# Reading an antibody interface on a peptidyl-prolyl isomerase

The starting design was an antibody Fv directed at a peptidyl-prolyl cis-trans isomerase. All structures and outcomes here were computed from models of the interface, and none was measured.

Target: MCCEILGYVRLNTTHGQINLELHCDITPKTCENFIILCKKGYYNGTQFHRSIRHFMIQGGDPTGKGTGGESAWTDAFEDEIRPNLHHEGRGVLSMANSGPATNKSQFFITYRSCKHLDGKHTIFGKNL

Starting design: VH: QVQLQQSGADLVRPGASVKLSCTASGFTFTSYYMHWVKQRPEQGLEWIGRIYPGSGKTKYAPKFQDKATLTADTSSNTAYLQLSSLTSEDTAVYYCGRGNWPGSWGQGTTLTVSS VL: DIVMTQSQKLMSTSVGDRVSITCKASQIVDGIVAWYQQKPGQSPKPLIYLASRRFTGVPDRFTGSGSGTDFTLTINNVQSDDLADYFCLQALQDPQTFGAGTKLELK

Structure prediction before any mutation:
């Protein structure tokens, strides 16, 4: 994939464009991390390494194995959980993690409601 | 503690090749970019390139594309910089660095290329 | 390639002074700039990333500022331990490029 910043973020993938509106006012640290990694080309050539039909697609890992990634903040960073944001419906942009405060570069986009992820993953945008 | 331990000083003849090492400890080696930087006397720092040890993916500065080869051995947590067809212009201190900026640096390896 | 220009090669100062070291990019770098300190015989030490954020352990008398093409490292209340070379780096576009450095010395 390859990123463009156009007042929103466009991911140019082999399966077309994914246009993402970011919740910059609500989850500023997570959004800034994503924008910086896009600007640096960190995501260029990475794949959606995990795709589960009727659930979500996950990407943003330079290893392609789900084990890698580095944040813009020199280390893993804290969650930005908001009570008014839910993994409801298709097209929710959220951070992948391995527990509390383990955000780095990996993210997912929902295909359907994933409310079991509420309170556990930072929702930071949506597919337009 | 994050540590990057580089190989010792080396003296080599023009035309030879050399392989410099950078051994990592105190962090997950496969999860961070490793950068290599050249510093010559009276010169600033020059970025050679980076490698992502978890994938082997590399990127080089154009001036080093035909000079340098970056590799990583994940079993020994060691990144390597190979320099080929050495000339006096390759005499320098070489640093490895970890991370997007980088934020952690090895102690440097002095390479001297002399007839 | 983006050229990072540090126009002052050498700056003289006194302990307790406030010193500003400048770095100018040949094109907009979106604040993706870092600053490093290097003492003789040592590797570079990280000071600032993202133009204004301090690395862990860096004293708060070191501050970074700037945007677009113009960036500044400011050292407040200079200590003798701060006498070193200082380099900027742009990390937006490959190849990443460093400034030529600014040496800070005592008057």
């Amino acid at each position: 994939m390859c990123c463009e910043i156009l007042g929103y973020v466009r991911l140019n993938t082999t399966h077309g464009q994914i246009n993402l509106e970011l919740h910059c006012d609500i989850t500023p640290k997570t959004c800034e991390n994503f924008i910086i990694l896009c600007k640096k080309g960190y995501y260029n050539g990475t794949q959606f390494h995990r795709s589960i039909r009727h659930f979500m697609i996950q990407g943003g890992d330079p290893t392609g194995k789900g084990t890698g990634g580095e944040s813009a903040w020199t280390d893993a960073f804290e969650d930005e959980i908001r009570p008014n944001l839910h993994h409801e419906g298709r097209g929710v942009l959220s951070m992948a993690n391995s527990g509390p405060a383990t955000n780095k570069s990996q993210f997912f986009i929902t295909y359907r409601s994933c409310k079991h992820l509420d309170g556990k993953h930072t929702i930071f945008g949506k597919n337009l | 503690q994050v540590q990057l331990q580089q190989s010792g000083a080396d003296l080599v003849r023009p035309g030879a090749s050399v392989k410099l090492s950078c051994t990592a400890s105190g962090f997950t080696f496969t999860s961070y970019y490793m950068h290599w930087v050249k510093q010559r006397p009276e010169q600033g720092l020059e970025w050679i390139g980076r490698i992502y040890p978890g994938s082997g993916k590399t990127k080089y500065a154009p001036k080093f594309q035909d000079k340098a080869t970056l590799t990583a051995d994940t079993s020994s947590n060691t990144a390597y910089l190979q320099l080929s067809s050495l000339t006096s212009e390759d005499t320098a201190v070489y640093y490895c660095g970890r991370g997007n900026w980088p934020g952690s640096w090895g102690q440097g390896t002095t390479l001297t290329v002399s007839s | 390639d983006i050229v990072m220009t540090q126009s002052q090669k050498l700056m003289s100062t006194s302990v307790g002074d406030r010193v500003s070291i400048t770095c100018k990019a040949s094109q907009i770098v979106d604040g993706i700039v870092a600053w490093y300190q290097q003492k003789p015989g040592q590797s570079p030490k990280p000071l600032i990333y993202l133009a204004s954020r301090r690395f862990t352990g860096v004293p708060d008398r070191f501050t970074g500022s700037g945007s677009g093409t113009d960036f500044t490292l400011t050292i407040n209340n200079v200590q003798s331990d701060d006498l070193a070379d200082y380099f900027c780096l742009q990390a937006l576009q490959d190849p990443q490029t460093f400034g030529a450095g600014t040496k800070l010395e005592l008057k």

The light chain lay against target helix residues E32, I36, K39 and K40, and against loop residues W73 and T74. The heavy chain covered target Y42, P62, T63 and the loop from G69 to A72. Each candidate was built on the best design so far, called the reference, and compared with it. Numbering is sequential along each chain and follows no antibody scheme.

## The light-chain contacts and CDR-H3

The first candidate combined light-chain Y49W, R53M and L92T. Framework residue Y49 had rested against target W73 and T74, R53 had touched target W73 and formed a salt bridge with E32, and L92 had met target K39. Together, the substitutions were predicted to impair binding severely. No reliable pose emerged. Methionine cannot form the salt bridge, but any of the three changes could have been responsible.

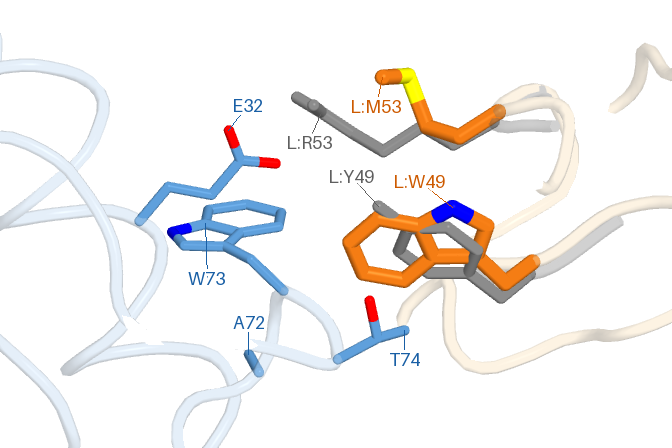
Light-chain Y49W and R53M, laid onto the earlier pose near target E32, W73 and T74, with old side chains gray, new ones orange and target residues blue. These views use one predicted model apiece and draw its polar contacts as dashes; the text goes by what most predictions agree on, which may be fewer bonds.

Next came heavy-chain K57A, G99Q and N100D. K57 had grazed target N44 and G45, and G99 had grazed E70, while N100 had nestled among target K40, Y42 and E70 and hydrogen-bonded to the backbone of S71. Predicted binding was far weaker, and the complex could not be modelled with confidence. An aspartate beside target E70 may have been repelled, although it was not tested alone.

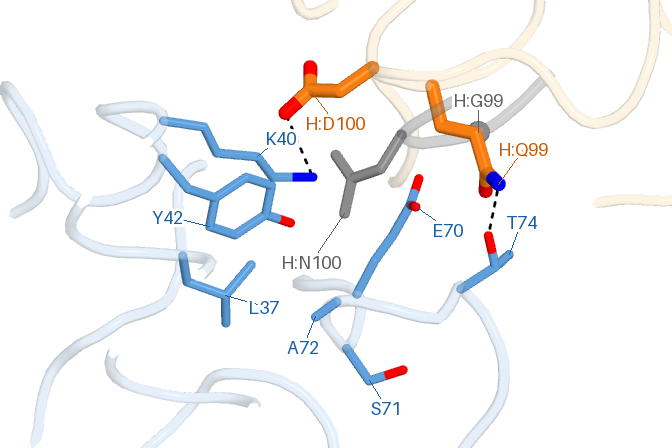
Heavy-chain N100D and G99Q, with target K40, Y42, E70 and S71.

Heavy-chain R98M was then paired with light-chain I32T and R53K. R98 had brushed target T74, I32 had leaned on target K40, and R53 had bridged to target E32. This binder was expected to engage the target much less tightly than the reference. Its placement was uncertain, so keeping a positive charge at light-chain 53 was not enough in this combination.

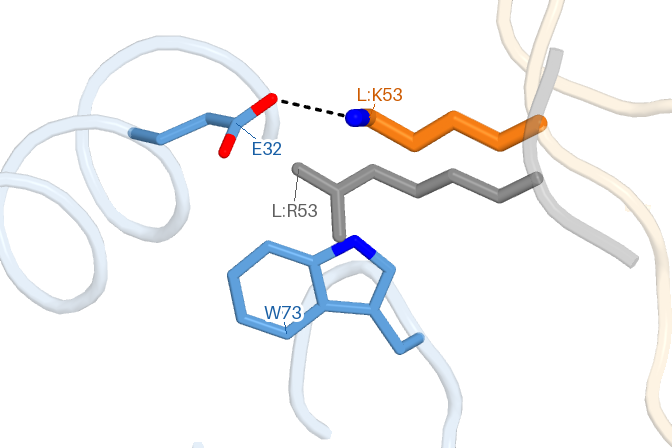
Light-chain R53K, with target E32 and W73.

Light-chain Y49V replaced only the ring lying against target W73 and T74. Its predicted affinity fell below that of the reference. Valine scarcely reached W73, and light-chain F55 lost contact with target T74. Heavy-chain R98 gained a salt bridge to target D75, but that apparently did not make up for the lost aromatic packing.

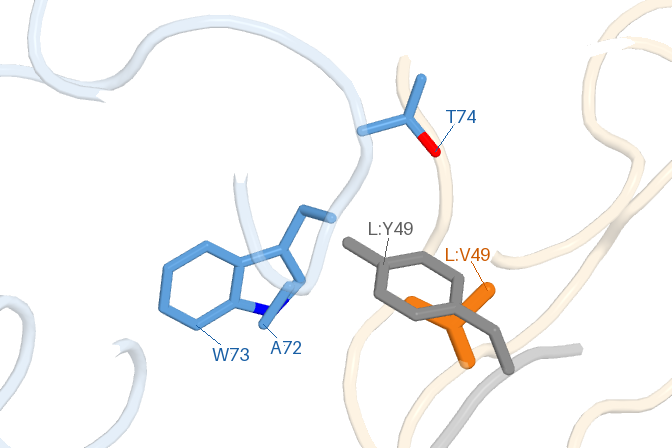
Light-chain Y49V, with target A72, W73 and T74.

## CDR-H2 and the target loop from T67 to T74

Heavy-chain Y52L changed a CDR-H2 tyrosine that touched target P62 and T63 and hydrogen-bonded to the backbone of G69. The candidate outperformed the reference in the predictions and replaced it. Leucine kept the packing but gave up the hydrogen bond. Meanwhile, heavy-chain S31 formed a backbone bond with target G69, Y32 bonded to target K104, and Y33 reached target P62. The smaller side chain may have let CDR-H1 settle closer.

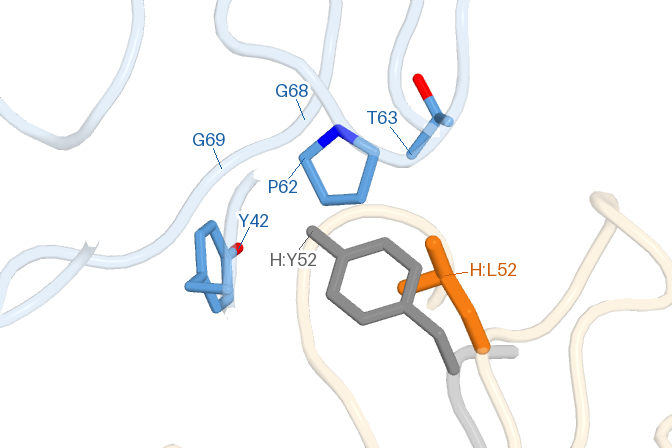
Heavy-chain Y52L, with target P62, T63 and G69.

Heavy-chain W101M removed an indole that hydrogen-bonded to the backbone of target A72. Introducing it was predicted to impair binding. Methionine, whose side chain cannot donate that bond, found no lasting partner, and heavy-chain N100 lost contacts with target Y42, E70 and S71. The tryptophan probably helped position its neighbour.

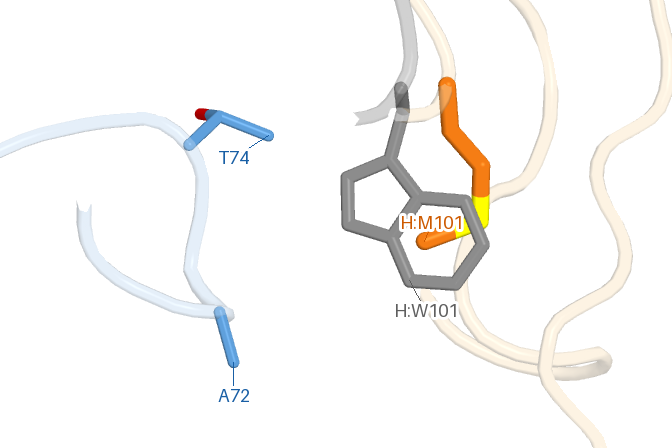
Heavy-chain W101M, with target A72 and T74.

Heavy-chain S31E was combined with light-chain Y49M and R53L. S31 had bonded to the backbone of target T67 and G69, while Y49 and R53 had flanked target W73. Computed binding was much weaker. Heavy-chain E31 gained a salt bridge to target K104, but light-chain M49 and L53 touched only W73, giving up target T74 and E32. Those losses, along with lost heavy-chain contacts to target P62, may have outweighed the new charge pair.

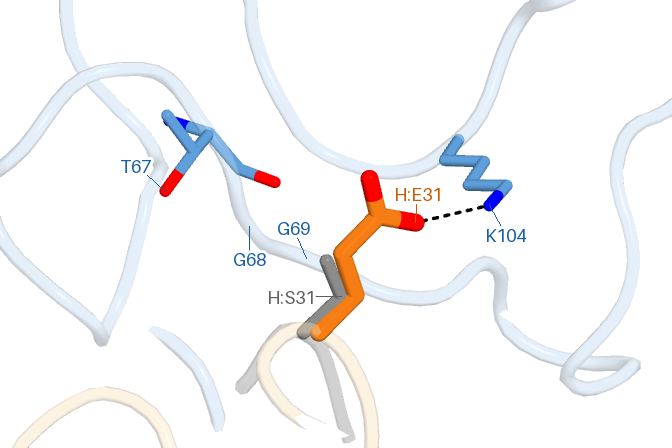
Heavy-chain S31E, with target T67, G68, G69 and K104.

## CDR-H3 and its neighbouring loops

Heavy-chain G99P altered the glycine that only skimmed target E70. The binder was predicted to hold the target far less tightly than the reference, and no dependable pose was found. Proline restricts the backbone and lacks an amide hydrogen, so it may have distorted CDR-H3.

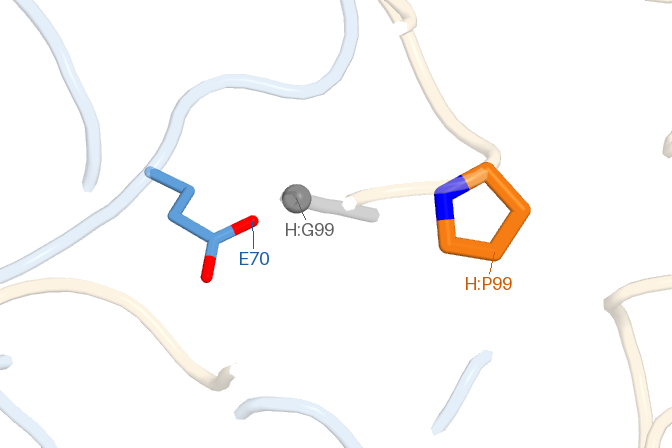
Heavy-chain G99P, laid onto the earlier pose beside target E70.

Another candidate joined heavy-chain L52R and N100K with light-chain A91S. L52 had covered target P62 and T63, N100 had sat among target K40, Y42 and E70, and the A91 backbone had bonded to target K40. Predicted affinity dropped sharply, and the binding position was unresolved. Placing charges at two packed sites was a plausible cause, though neither was isolated.

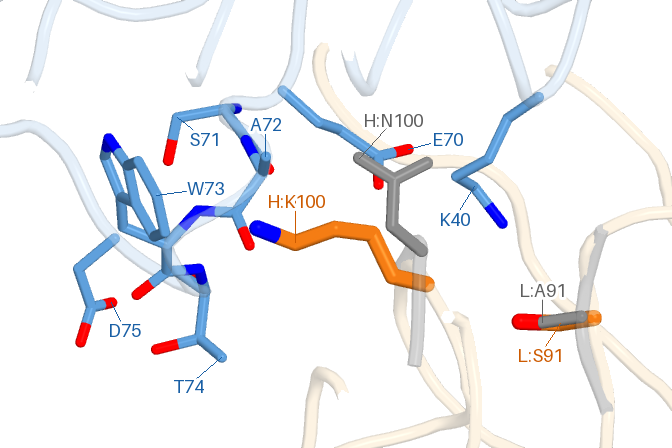
Heavy-chain N100K and light-chain A91S, laid onto the earlier pose near target K40, E70 and S71.

Heavy-chain G99N returned to the glycine beside target E70. This candidate performed about like the reference in the model and was not carried forward. Asparagine added a hydrogen bond to the backbone of target T74 without evident benefit. The position could evidently hold a side chain, which suggested that proline's problem had been backbone geometry.

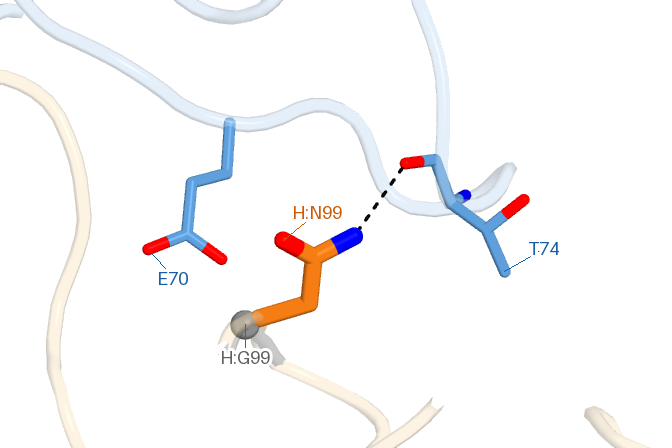
Heavy-chain G99N, with target E70 and T74.

Heavy-chain S31R, L52E and S55R followed. S31 had bonded to target T67 and G69, L52 had rested on target P62 and T63, and S55 had lacked a consistent partner. The set was predicted to damage binding badly and yielded no trustworthy pose. Glutamate may have suited the proline surface poorly, and arginine at 31 may have been repelled by target K104.

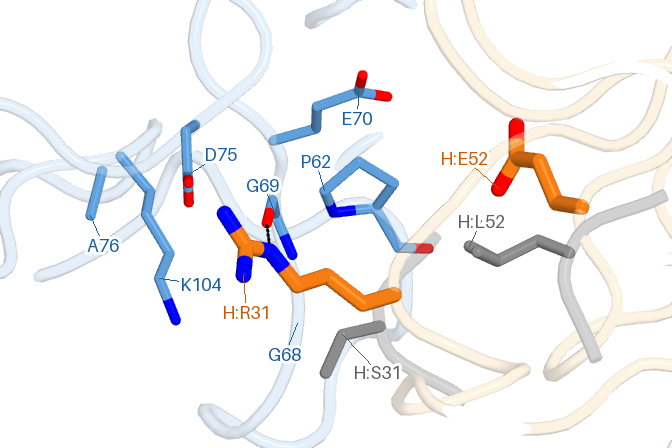
Heavy-chain S31R and L52E, with target P62, G69 and K104.

## The heavy-chain rim, from target P62 to T74

Heavy-chain S55N and G103Q changed two residues with no regular hold on the target. Predicted binding was stronger, and this candidate became the reference. N55 bonded to the backbone of target P62 and touched T63, while Q103 bonded to target E70 and touched T74. Heavy-chain K57 lost backbone bonds to target G45 and P62. The amides seemed to reach unused polar groups, but their separate contributions were unknown.

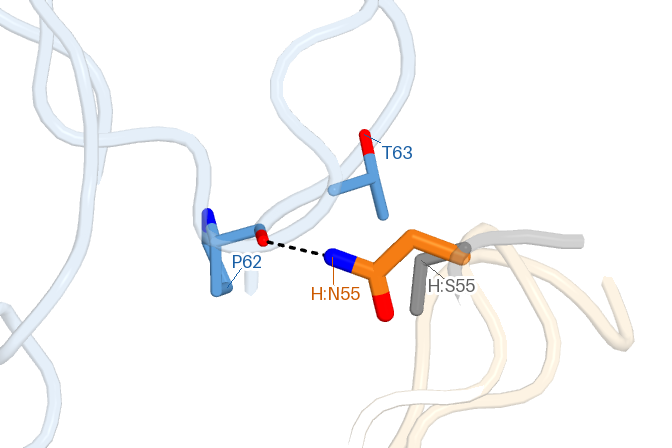
Heavy-chain S55N, with target P62 and T63.

Heavy-chain Y32H, N100Q and P102R came next. Y32 had lain against target E70, N100 had contacted target K40, Y42, E70 and S71, and P102 had made no persistent contact. The binder was expected to engage the target more tightly and took over as the reference. H32 stayed against E70, Q100 kept Y42 and E70, and R102 found no stable partner. Heavy-chain Y33 and W101 regained bonds to target E70 and A72, respectively, while Q103 lost its bond to E70. The loops may have seated better, but the contacts did not clearly explain the gain.

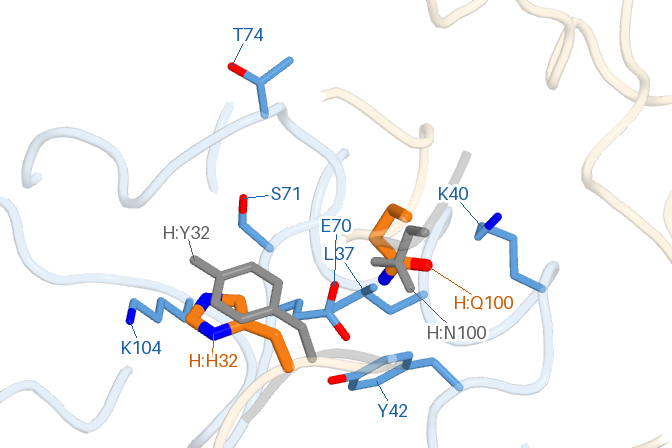
Heavy-chain N100Q and Y32H, with target K40, Y42, E70 and S71.

Heavy-chain G54T and Q103W replaced a glycine whose backbone bonded to target K65 and a glutamine bonded to the backbone of target T74. Computed affinity was greatly diminished. T54 pressed against target T63 and K65, and W103 bonded to the backbone of target W73. However, heavy-chain N55 lost target T63, and S31 lost its bond to target G69. Added bulk at either site may have displaced the loops.

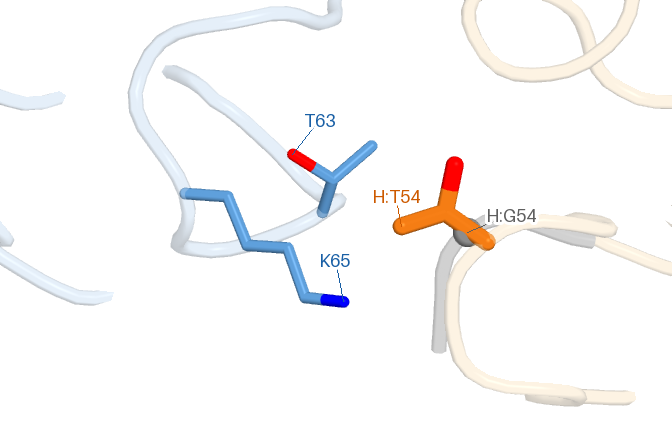
Heavy-chain G54T, with target T63 and K65.

## What the target asks of a binder

The best design carried heavy-chain Y32H, Y52L, S55N, N100Q, P102R and G103Q, with the light chain unchanged. Its interface was modelled with confidence, and its predicted binding was far better than at the start.

Final design: VH: QVQLQQSGADLVRPGASVKLSCTASGFTFTSHYMHWVKQRPEQGLEWIGRILPGNGKTKYAPKFQDKATLTADTSSNTAYLQLSSLTSEDTAVYYCGRGQWRQSWGQGTTLTVSS VL: DIVMTQSQKLMSTSVGDRVSITCKASQIVDGIVAWYQQKPGQSPKPLIYLASRRFTGVPDRFTGSGSGTDFTLTINNVQSDDLADYFCLQALQDPQTFGAGTKLELK

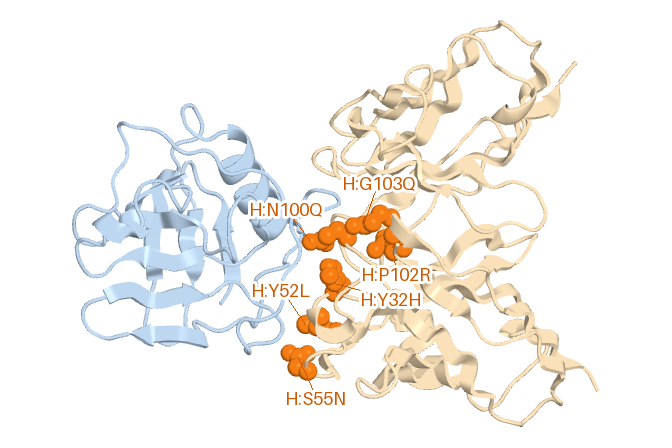
The final complex, with the target pale blue, the binder pale orange and the changed side chains as orange spheres.

On the light chain, the predictions favored tyrosine at 49 against target W73 and T74. They also supported keeping R53 opposite target E32, and I32 and L92 against target K40 and K39, although these were only changed in combinations.

On the heavy chain, they favored a compact hydrophobic residue at 52 over target P62 and T63, and tryptophan at 101 bonding to target A72. The best design placed neutral amides at 55, 100 and 103, facing target P62, E70 and T74, respectively.

The predictions argued against proline at heavy-chain 99, valine at light-chain 49 and methionine at heavy-chain 101. With less certainty, they also disfavored charges at heavy-chain 52 and 100, and added bulk at heavy-chain 54 and 103 together.